User: What surface does this nanobody cover on its target, a virion structural protein?

Target sequence: MATNFKNALGTCGTAQAVAYTAPAGRGTVITSATFCNITDNSTPNVSVSVTSGGVTKHVLFKAMVPANGTLTLKPEAQIVLKPGDTLNVQASAAAAIDYVISATEL

Starting nanobody: QVQLQESGGGLVQAGGSLRLSCAASGTTFKNILSGWYRQAPGKEREFVATIFLNWFTNYADSVKGRFTISRDNAKNTVYLQMNSLKPEDTAVYYCAVLDVYKNDDDYWGQGTQVTVSS

Computed backbone of the complex, before any changes:
């Protein structure tokens, strides 16, 4: 079967931004997403959302990430993106939260 | 070990219908992408249809509106309902499955012949 295993890496900004786009012609399963607070002494929050058909809904809303901590979205979230859907990220502070997203494109 | 057994192939006249079945053993369909591919003589194997989570379906343009993929989790079986068959649908049809979370190799059945006569 012609599936693709992909990852997307980045740092959250303070504005909502696209972290992953499901490509044309493929559905996408988000198999893992991690959000690591790379600061020593702050507790920024992270918001994660899906945009589909112009509608945006949150999977996480202002979830706090402890200093040097990581928040992980596990397969139990079962985030499935239709072609063209986006997974979006936003943090309360710049340069504070790194993300690693793993996906299987169907 | 995952094993797949296709059935339901045969000879049918153009405009007719067939229903293919693929019975799986050694896995359940949770987190399993299931699908049908076909290969005509002298051609590369081509995508026909996939299903995930019993509702997330995708079809090749050449079969949209004519073929329907479904699955029955209790029977551990995926189906391909093929309606309005055309001679160009003649091929060996293969069932395939993949666990989308385990990053494993996919599994393929032995194939079932579908022949559509004019």
């Amino acid at each position: 079967m012609a599936t693709n295993f992909k990852n997307a890496l980045g740092t959250c900004g303070t504005a909502q931004a696209v972290a992953y786009t499901a490509p044309a012609g493929r559905g996408t399963v988000i198999t893992s997403a991690t959000f690591c607070n790379i600061t020593d002494n702050s507790t920024p929050n992270v918001s994660v959302s899906v945009t589909s058909g112009g509608v945006t809904k949150h999977v996480l809303f202002k979830a706090m990430v402890p200093a040097n901590g990581t928040l992980t979205l596990k397969p139990e979230a079962q985030i499935v993106l239709k072609p063209g859907d986006t997974l979006n990220v936003q943090a309360s502070a710049a340069a504070a939260i790194d993300y690693v997203i793993s996906a299987t494109e169907l | 070990q995952v094993q797949l057994q296709e059935s339901g192939g045969g000879l049918v006249q153009a405009g007719g219908s067939l229903r293919l079945s693929c019975a799986a053993s050694g896995t359940t369909f949770k987190n399993i992408l299931s699908g049908w591919y076909r290969q005509a003589p002298g051609k590369e194997r081509e995508f026909v249809a996939t299903i995930f989570l019993n509702w997330f379906t995708n079809y090749a343009d050449s079969v949209k509106g004519r073929f329907t993929i479904s699955r029955d989790n209790a029977k551990n079986t995926v189906y391909l309902q093929m309606n309005s068959l055309k001679p160009e649908d003649t091929a060996v049809y293969y069932c395939a499955v993949l666990d989308v979370y385990k990053n494993d190799d996919d599994y393929w059945g032995q194939g079932t012949q579908v022949t559509v006569s004019s």

Advisor: It covers a largely nonpolar patch of strands and loops that includes both ends of the target chain shown. With each chain numbered sequentially, not by an antibody scheme, binder Leu33, Tyr37, Ala96 and Asp106 gather around target Met1. Binder Phe52 and Phe56 lie against target Leu106, while binder Val100 and Tyr101 cover target Val29. All structures and binding effects here come from computation, not measurement.

User: The starting design is our first template, the best design so far, on which each step builds. Does its Ser34→Val variant bind the target more tightly?

Advisor: No, predicted binding is far weaker. Binder Ser34, in CDR1, only grazes target Met1, yet with valine the nanobody cannot be placed reliably. So slight a contact does not explain the loss; the branched side chain may disturb the binder's own packing.

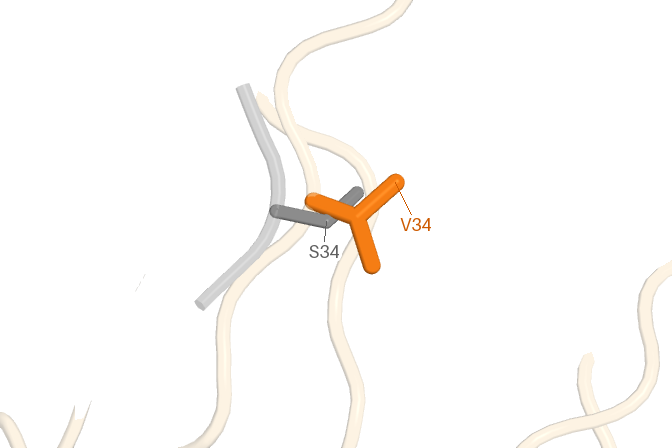
Ser34→Val, with no target residue near enough to draw; close-ups show the old side chain in gray, the new one in orange and target residues in blue. Here and below, any dashes link polar atoms that lie close in one sampled model; the discussion ignores those that don't recur across predictions.

User: Is Phe56→His/Tyr101→Leu a gain, a loss or neutral?

Advisor: A large predicted loss. In the template, CDR2's Phe56 rests on target Gly27, Val80, Lys82 and Leu106, and CDR3's Tyr101 on target Val29, Thr31 and Pro75. The variant has no dependable binding geometry. Reducing nonpolar surface in both loops may be too costly, but neither mutation can be blamed alone.

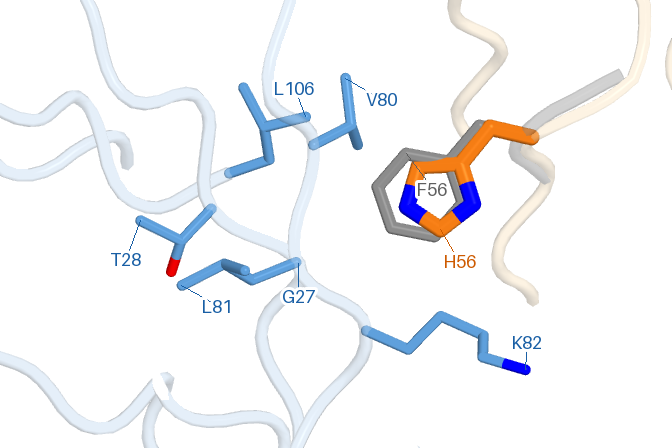
Phe56→His, overlaid on the template's pose, with target Gly27, Val80, Lys82 and Leu106.

User: What is the verdict on Asn103→Phe: tighter, looser or the same?

Advisor: About the same in the prediction, so the template stays. This CDR3 position touches target Phe5 with either side chain, so the ring finds no new partner. Meanwhile, binder Val100 stops packing against target Thr104.

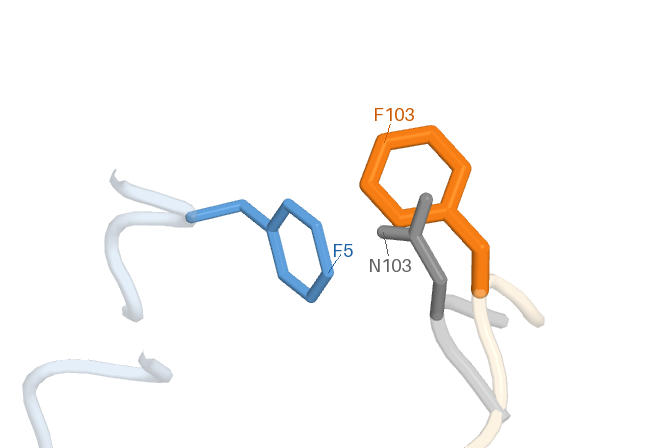
Asn103→Phe beside target Phe5.

User: Does Leu33→Lys/Ser34→Ile bind more tightly than the template?

Advisor: No, computed binding is much weaker, and no convincing complex emerges. Binder Leu33 normally lies against target Met1 and Leu106, greasy neighbors that would poorly suit a charge. However, position 34 again receives a branched side chain, which was damaging alone, so either mutation could be responsible.

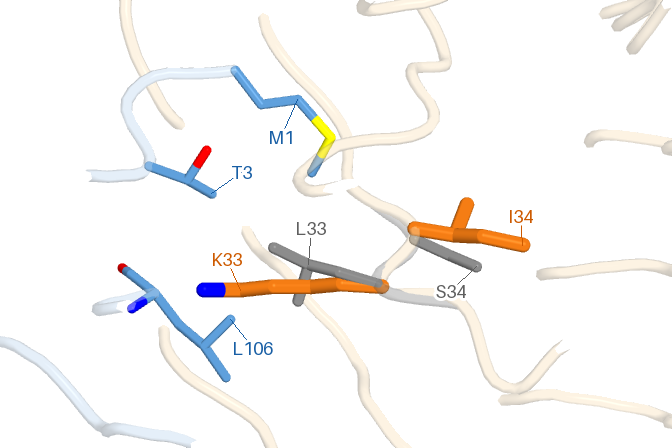
Leu33→Lys/Ser34→Ile, overlaid on the template's pose, with target Met1, Thr3 and Leu106.

User: How would you label Val100→Met/Tyr101→Arg: gain, loss or neutral?

Advisor: A large loss, as modelled. Binder Val100 contacts target Val29 and Thr104, with a backbone hydrogen bond to the latter, and Tyr101 shares the same target valine. The variant's placement is uncertain. A longer side chain and a new charge plausibly fit this patch badly, though their effects are not separated.

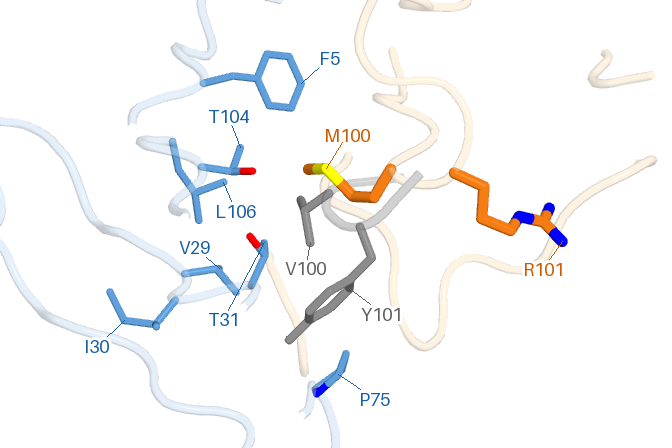
Val100→Met/Tyr101→Arg, overlaid on the template's pose, with target Val29, Thr31, Pro75 and Thr104.

User: Is binding tighter, looser or the same with Asn58→Arg?

Advisor: Tighter by prediction, and this variant becomes the template. Asn58, in CDR2, has no lasting target contact, whereas arginine hydrogen-bonds to the backbone of target Ala2 and Leu106. It also lies against target Arg26, despite their like charges. Its reach and hydrogen-bond donors let it bridge the ends of the target chain, which probably outweighs that repulsion.

The whole binder shifts too. Its Asn31 now hydrogen-bonds to target Gln78, its Tyr37 bonds to the backbone of target Ala2, and its Trp55 meets target Lys82, while its Val100 loses packing with target Thr104.

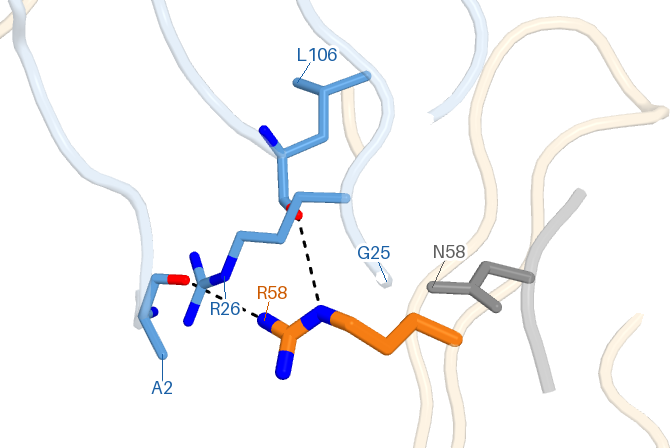
Asn58→Arg with target Ala2, Gly25, Arg26 and Leu106.

User: Does Leu98→Lys tighten binding over this new template?

Advisor: No, predicted binding is essentially unchanged, and the template keeps leucine. In the shifted pose, CDR3's Leu98 only brushes target Met1 and Thr3, so there is probably little to lose. Lysine reaches target Phe5 and binder Val100 picks up target Leu106, without a clear benefit.

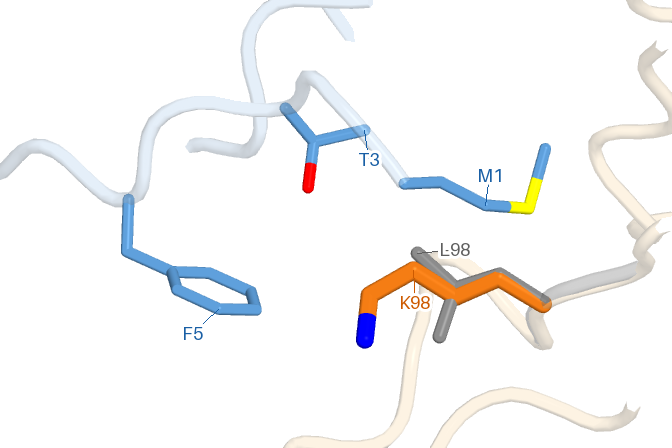
Leu98→Lys with target Met1, Thr3 and Phe5.

User: Gain, loss or neutral for Phe56→Tyr/Tyr101→Leu?

Advisor: Neutral, as computed, so neither is kept. Binder Tyr56 retains the ring's contacts with target Arg26, Gly27 and Leu106 and adds hydrogen bonds to the backbone of the latter two. Binder Leu101 touches only target Thr31, where tyrosine also reaches Val29 and Gln78. A benefit at one site may cancel a cost at the other, or both may matter little.

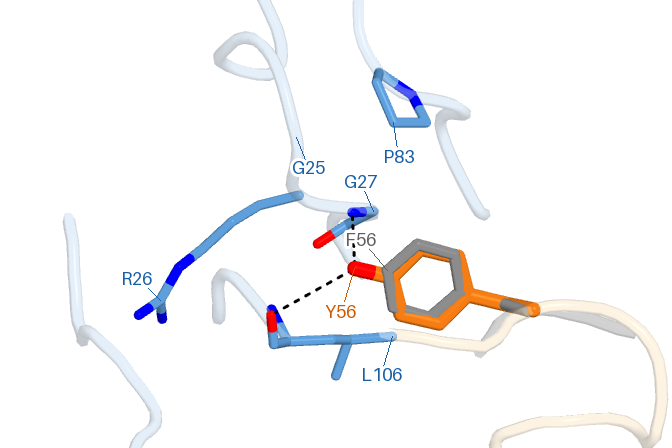
Phe56→Tyr with target Arg26, Gly27, Pro83 and Leu106.

User: Your verdict on Phe56→Arg?

Advisor: Far looser in the prediction, with no trustworthy docking arrangement. The binder's phenyl ring lies across target Arg26, Gly27 and Leu106. Arginine removes that ring and would bring another positive charge near target Arg26 and Lys82. Both changes are plausible causes.

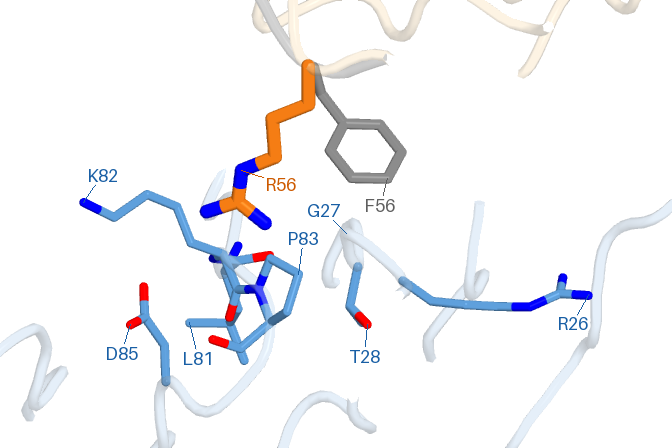
Phe56→Arg, overlaid on the template's pose, with target Arg26, Gly27, Lys82 and Asp85.

User: Does the Tyr101→Asn variant bind more tightly?

Advisor: No, binding is expected to be weaker. Asparagine makes a hydrogen bond to target Gln78 but gives up the tyrosine's packing over target Val29, Thr31 and Gln78. This suggests that broad coverage is worth more here than a small polar contact.

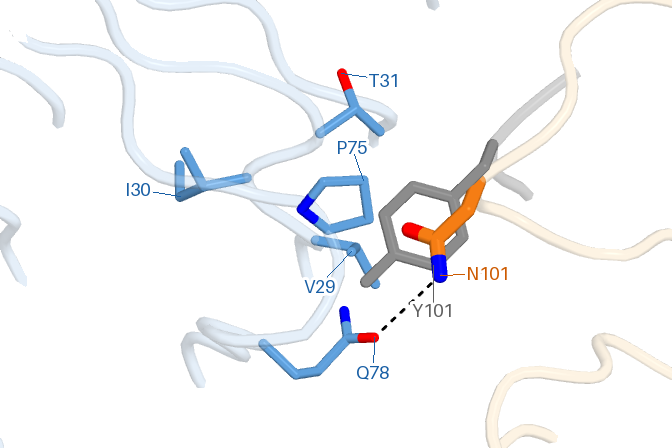
Tyr101→Asn with target Val29, Thr31, Pro75 and Gln78.

User: Which label fits Leu33→Met/Asn103→Asp?

Advisor: Loss, and a large one by prediction; the binder finds no well-defined position. Its Leu33 sits against target Met1 and Leu106, while its Asn103 now has no stable partner. Flexible methionine may fill the leucine's space poorly, or the new negative charge may unsettle CDR3. This step cannot distinguish them.

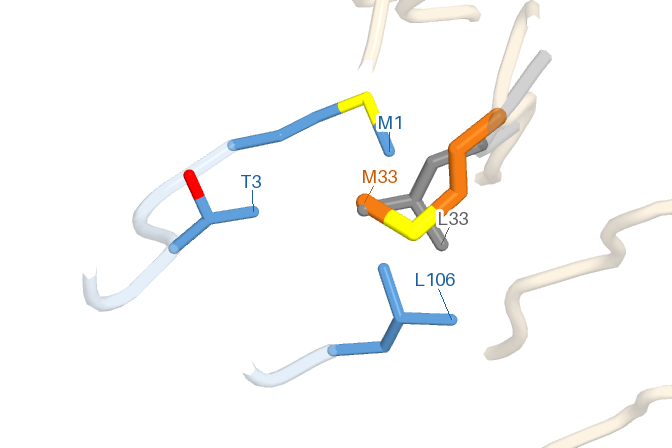
Leu33→Met with target Met1, Thr3 and Leu106.

User: Tighter, looser or the same for Val100→Pro/Asp106→Tyr?

Advisor: Much looser as modelled, without a reliable complex to inspect. In the template, Val100 touches target Val29, and Asp106 both rests against target Met1 and hydrogen-bonds to its backbone. Proline restricts the shape of CDR3, and tyrosine replaces a compact hydrogen-bond acceptor with a bulky ring. Either could do harm.

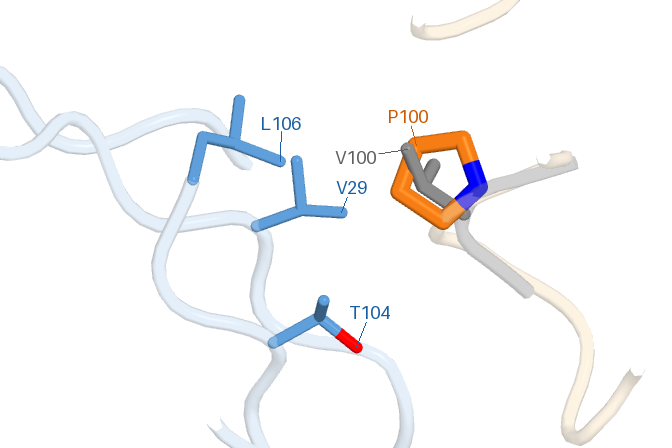
Val100→Pro with target Val29, Thr104 and Leu106.

User: Does Arg58→His improve on the template's binding?

Advisor: No, predicted binding is weaker. The binder adopts a different pose, with its histidine against target Lys82 and Pro83. The arginine's hydrogen bonds to target Ala2 and Leu106 are gone, presumably because histidine is too short to form that bridge.

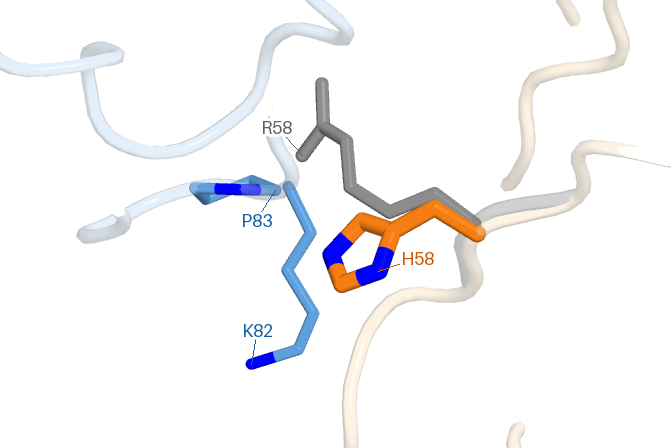
Arg58→His, with the earlier binder overlaid on the new pose, beside target Lys82 and Pro83.

User: Is Leu33→Ala/Val100→Tyr a gain, a loss or neutral?

Advisor: A computed loss. Binder Tyr100 keeps target Val29 and adds packing and hydrogen bonds with target Gln78 and Thr104. Binder Leu53 and Trp55 also gain contact with target Val80 and Gly27, respectively. But Ala33 keeps only target Leu106, and target Met1 loses binder Ala96 and its bond to binder Asp106 as well. Binder Asn31 also drops its bond to target Gln78. The mutations are not isolated, but new contacts elsewhere seem unable to repay a loosened hold on Met1.

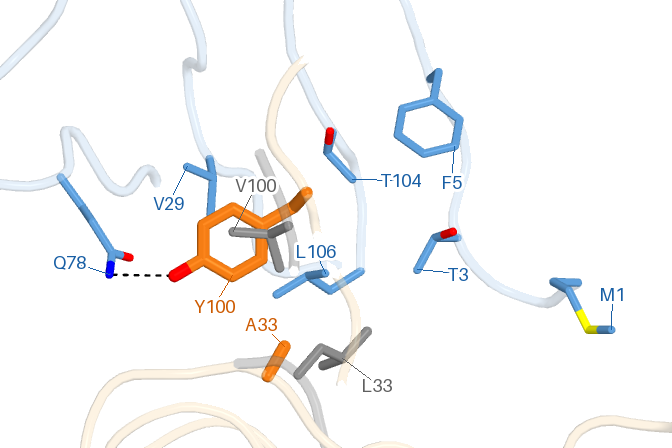
Leu33→Ala/Val100→Tyr with target Met1, Val29, Gln78, Thr104 and Leu106.

User: What verdict does Leu98→Lys/Tyr101→Trp get?

Advisor: Tighter, by prediction, and both mutations enter the template. Binder Lys98, like the leucine, only skims target Met1 and Thr3. Binder Trp101 keeps target Val29 and Gln78 and trades Thr31 for the more hydrophobic Val80. Since Leu98→Lys alone is neutral, the larger ring is the likely source of the gain, although the two could cooperate.

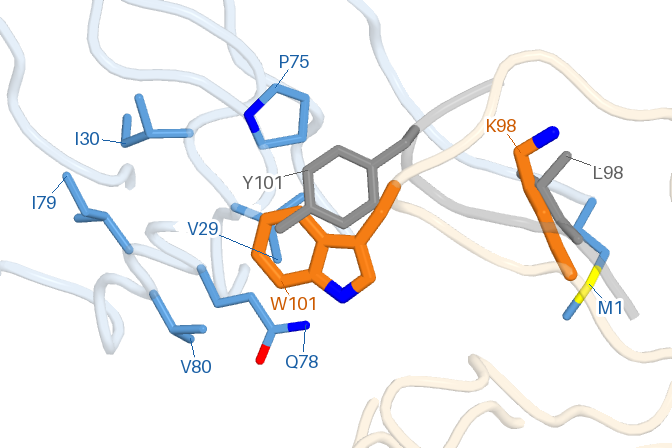
Leu98→Lys/Tyr101→Trp with target Met1, Val29, Gln78 and Val80.

User: On that template, does Asp106→Tyr bind more tightly?

Advisor: No, modelled binding is far weaker. Tyrosine touches target Ala2 but forfeits the aspartate's packing and hydrogen bond with target Met1. The damage spreads: binder Leu33 and Tyr37 both let go of Met1, and Tyr37 loses its bond to the backbone of target Ala2. The aspartate appears to hold the start of the target chain where other binder residues can grip it.

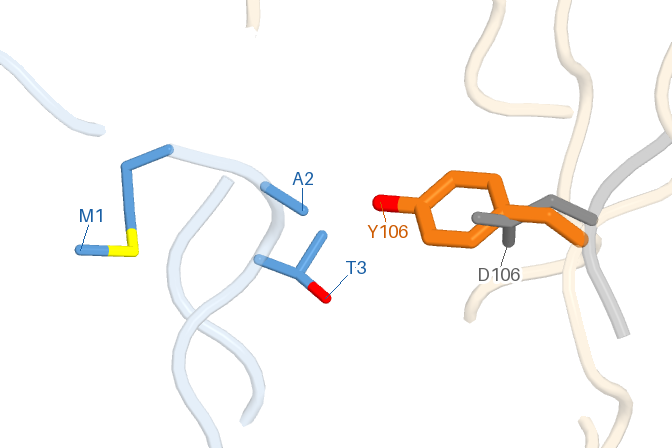
Asp106→Tyr with target Met1, Ala2 and Thr3.

User: How would you label Arg58→Asp/Trp101→Leu?

Advisor: A large predicted loss. Aspartate might seem a good match for target Arg26, yet it makes no persistent contact, and the arginine's bonds to target Ala2 and Leu106 disappear. Leucine reaches target Thr31 in place of Val29, Gln78 and Val80, and binder Tyr37 loses its bond to target Ala2. Binder Lys98, Val100 and Asn103 gain contacts with target Thr3, Thr104 and Phe5, respectively, apparently too little to compensate. Each mutation's share is unknown.

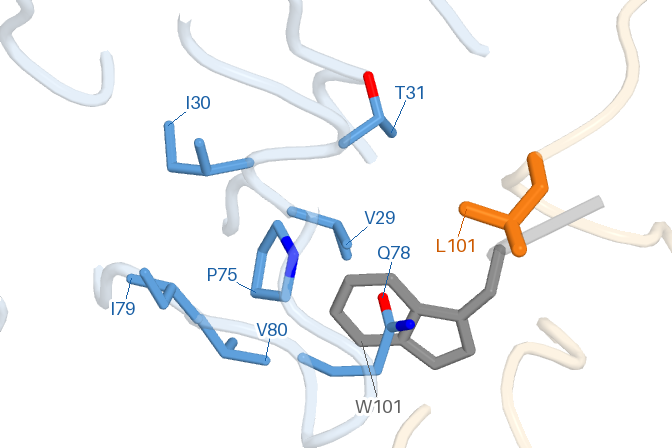
Trp101→Leu with target Val29, Thr31, Gln78 and Val80.

User: And Leu53→Gly: tighter, looser or the same?

Advisor: Tighter in the prediction, so it joins the template. Neither residue at this CDR2 position makes steady contact with the target. Nearby, binder Trp55 gains target Gly27, while binder Phe52 loses target Val80. These contacts do not clearly explain the gain; glycine may let the loop settle more comfortably.

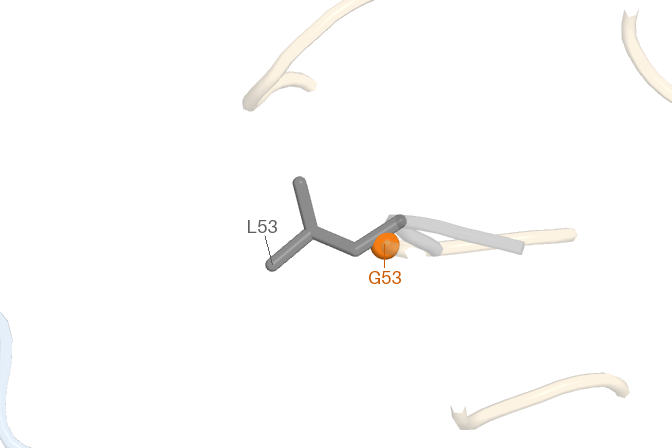
Leu53→Gly, with no target residue near enough to draw.

User: Which design comes out best overall?

Advisor: The one carrying Leu53→Gly/Asn58→Arg/Leu98→Lys/Tyr101→Trp. It is predicted to bind far better than the start, with moderate confidence in the modelled interface.

Its sequence: QVQLQESGGGLVQAGGSLRLSCAASGTTFKNILSGWYRQAPGKEREFVATIFGNWFTRYADSVKGRFTISRDNAKNTVYLQMNSLKPEDTAVYYCAVKDVWKNDDDYWGQGTQVTVSS

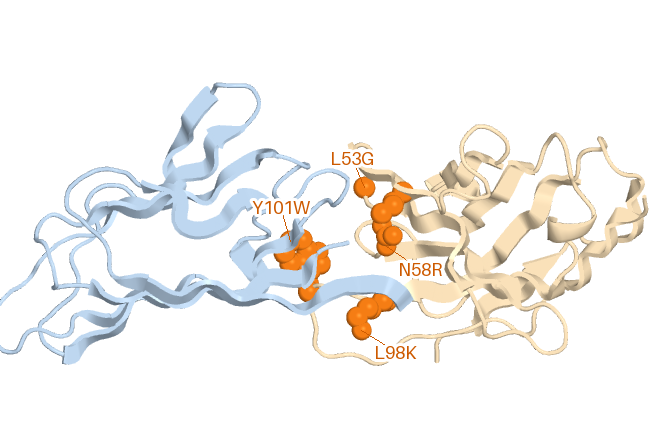
The whole final complex, with the target pale blue, the binder pale orange and the side chains that differ from the start as orange spheres.

User: So what does this target want from a binder?

Advisor: The predictions favor a firm hold on both ends of the target chain. Binder Leu33, Tyr37 and Ala96 surround target Met1, the compact Asp106 bonds to its backbone, and the long Arg58 bridges the backbone of target Ala2 and Leu106.

They also favor broad rings over the neighboring surface. Binder Trp101 covers target Val29, Gln78 and Val80, with binder Phe52 and Val100 adding nonpolar contact at target Val29 and Leu106. Binder Trp55 and Phe56 cover the loops around target Gly27, and tyrosine at 56 appears tolerated, though it is seen only in a pair. Glycine is preferred to leucine at binder position 53, while 98 and 103 tolerate the single mutations tried.

The predictions argue against valine at binder position 34, arginine at 56, histidine at 58, a small polar residue at 101 and a bulky ring at 106. Every variant altering binder Leu33 or Val100 also fares worse, but always alongside another mutation, so keeping those two is prudent without being shown to be essential.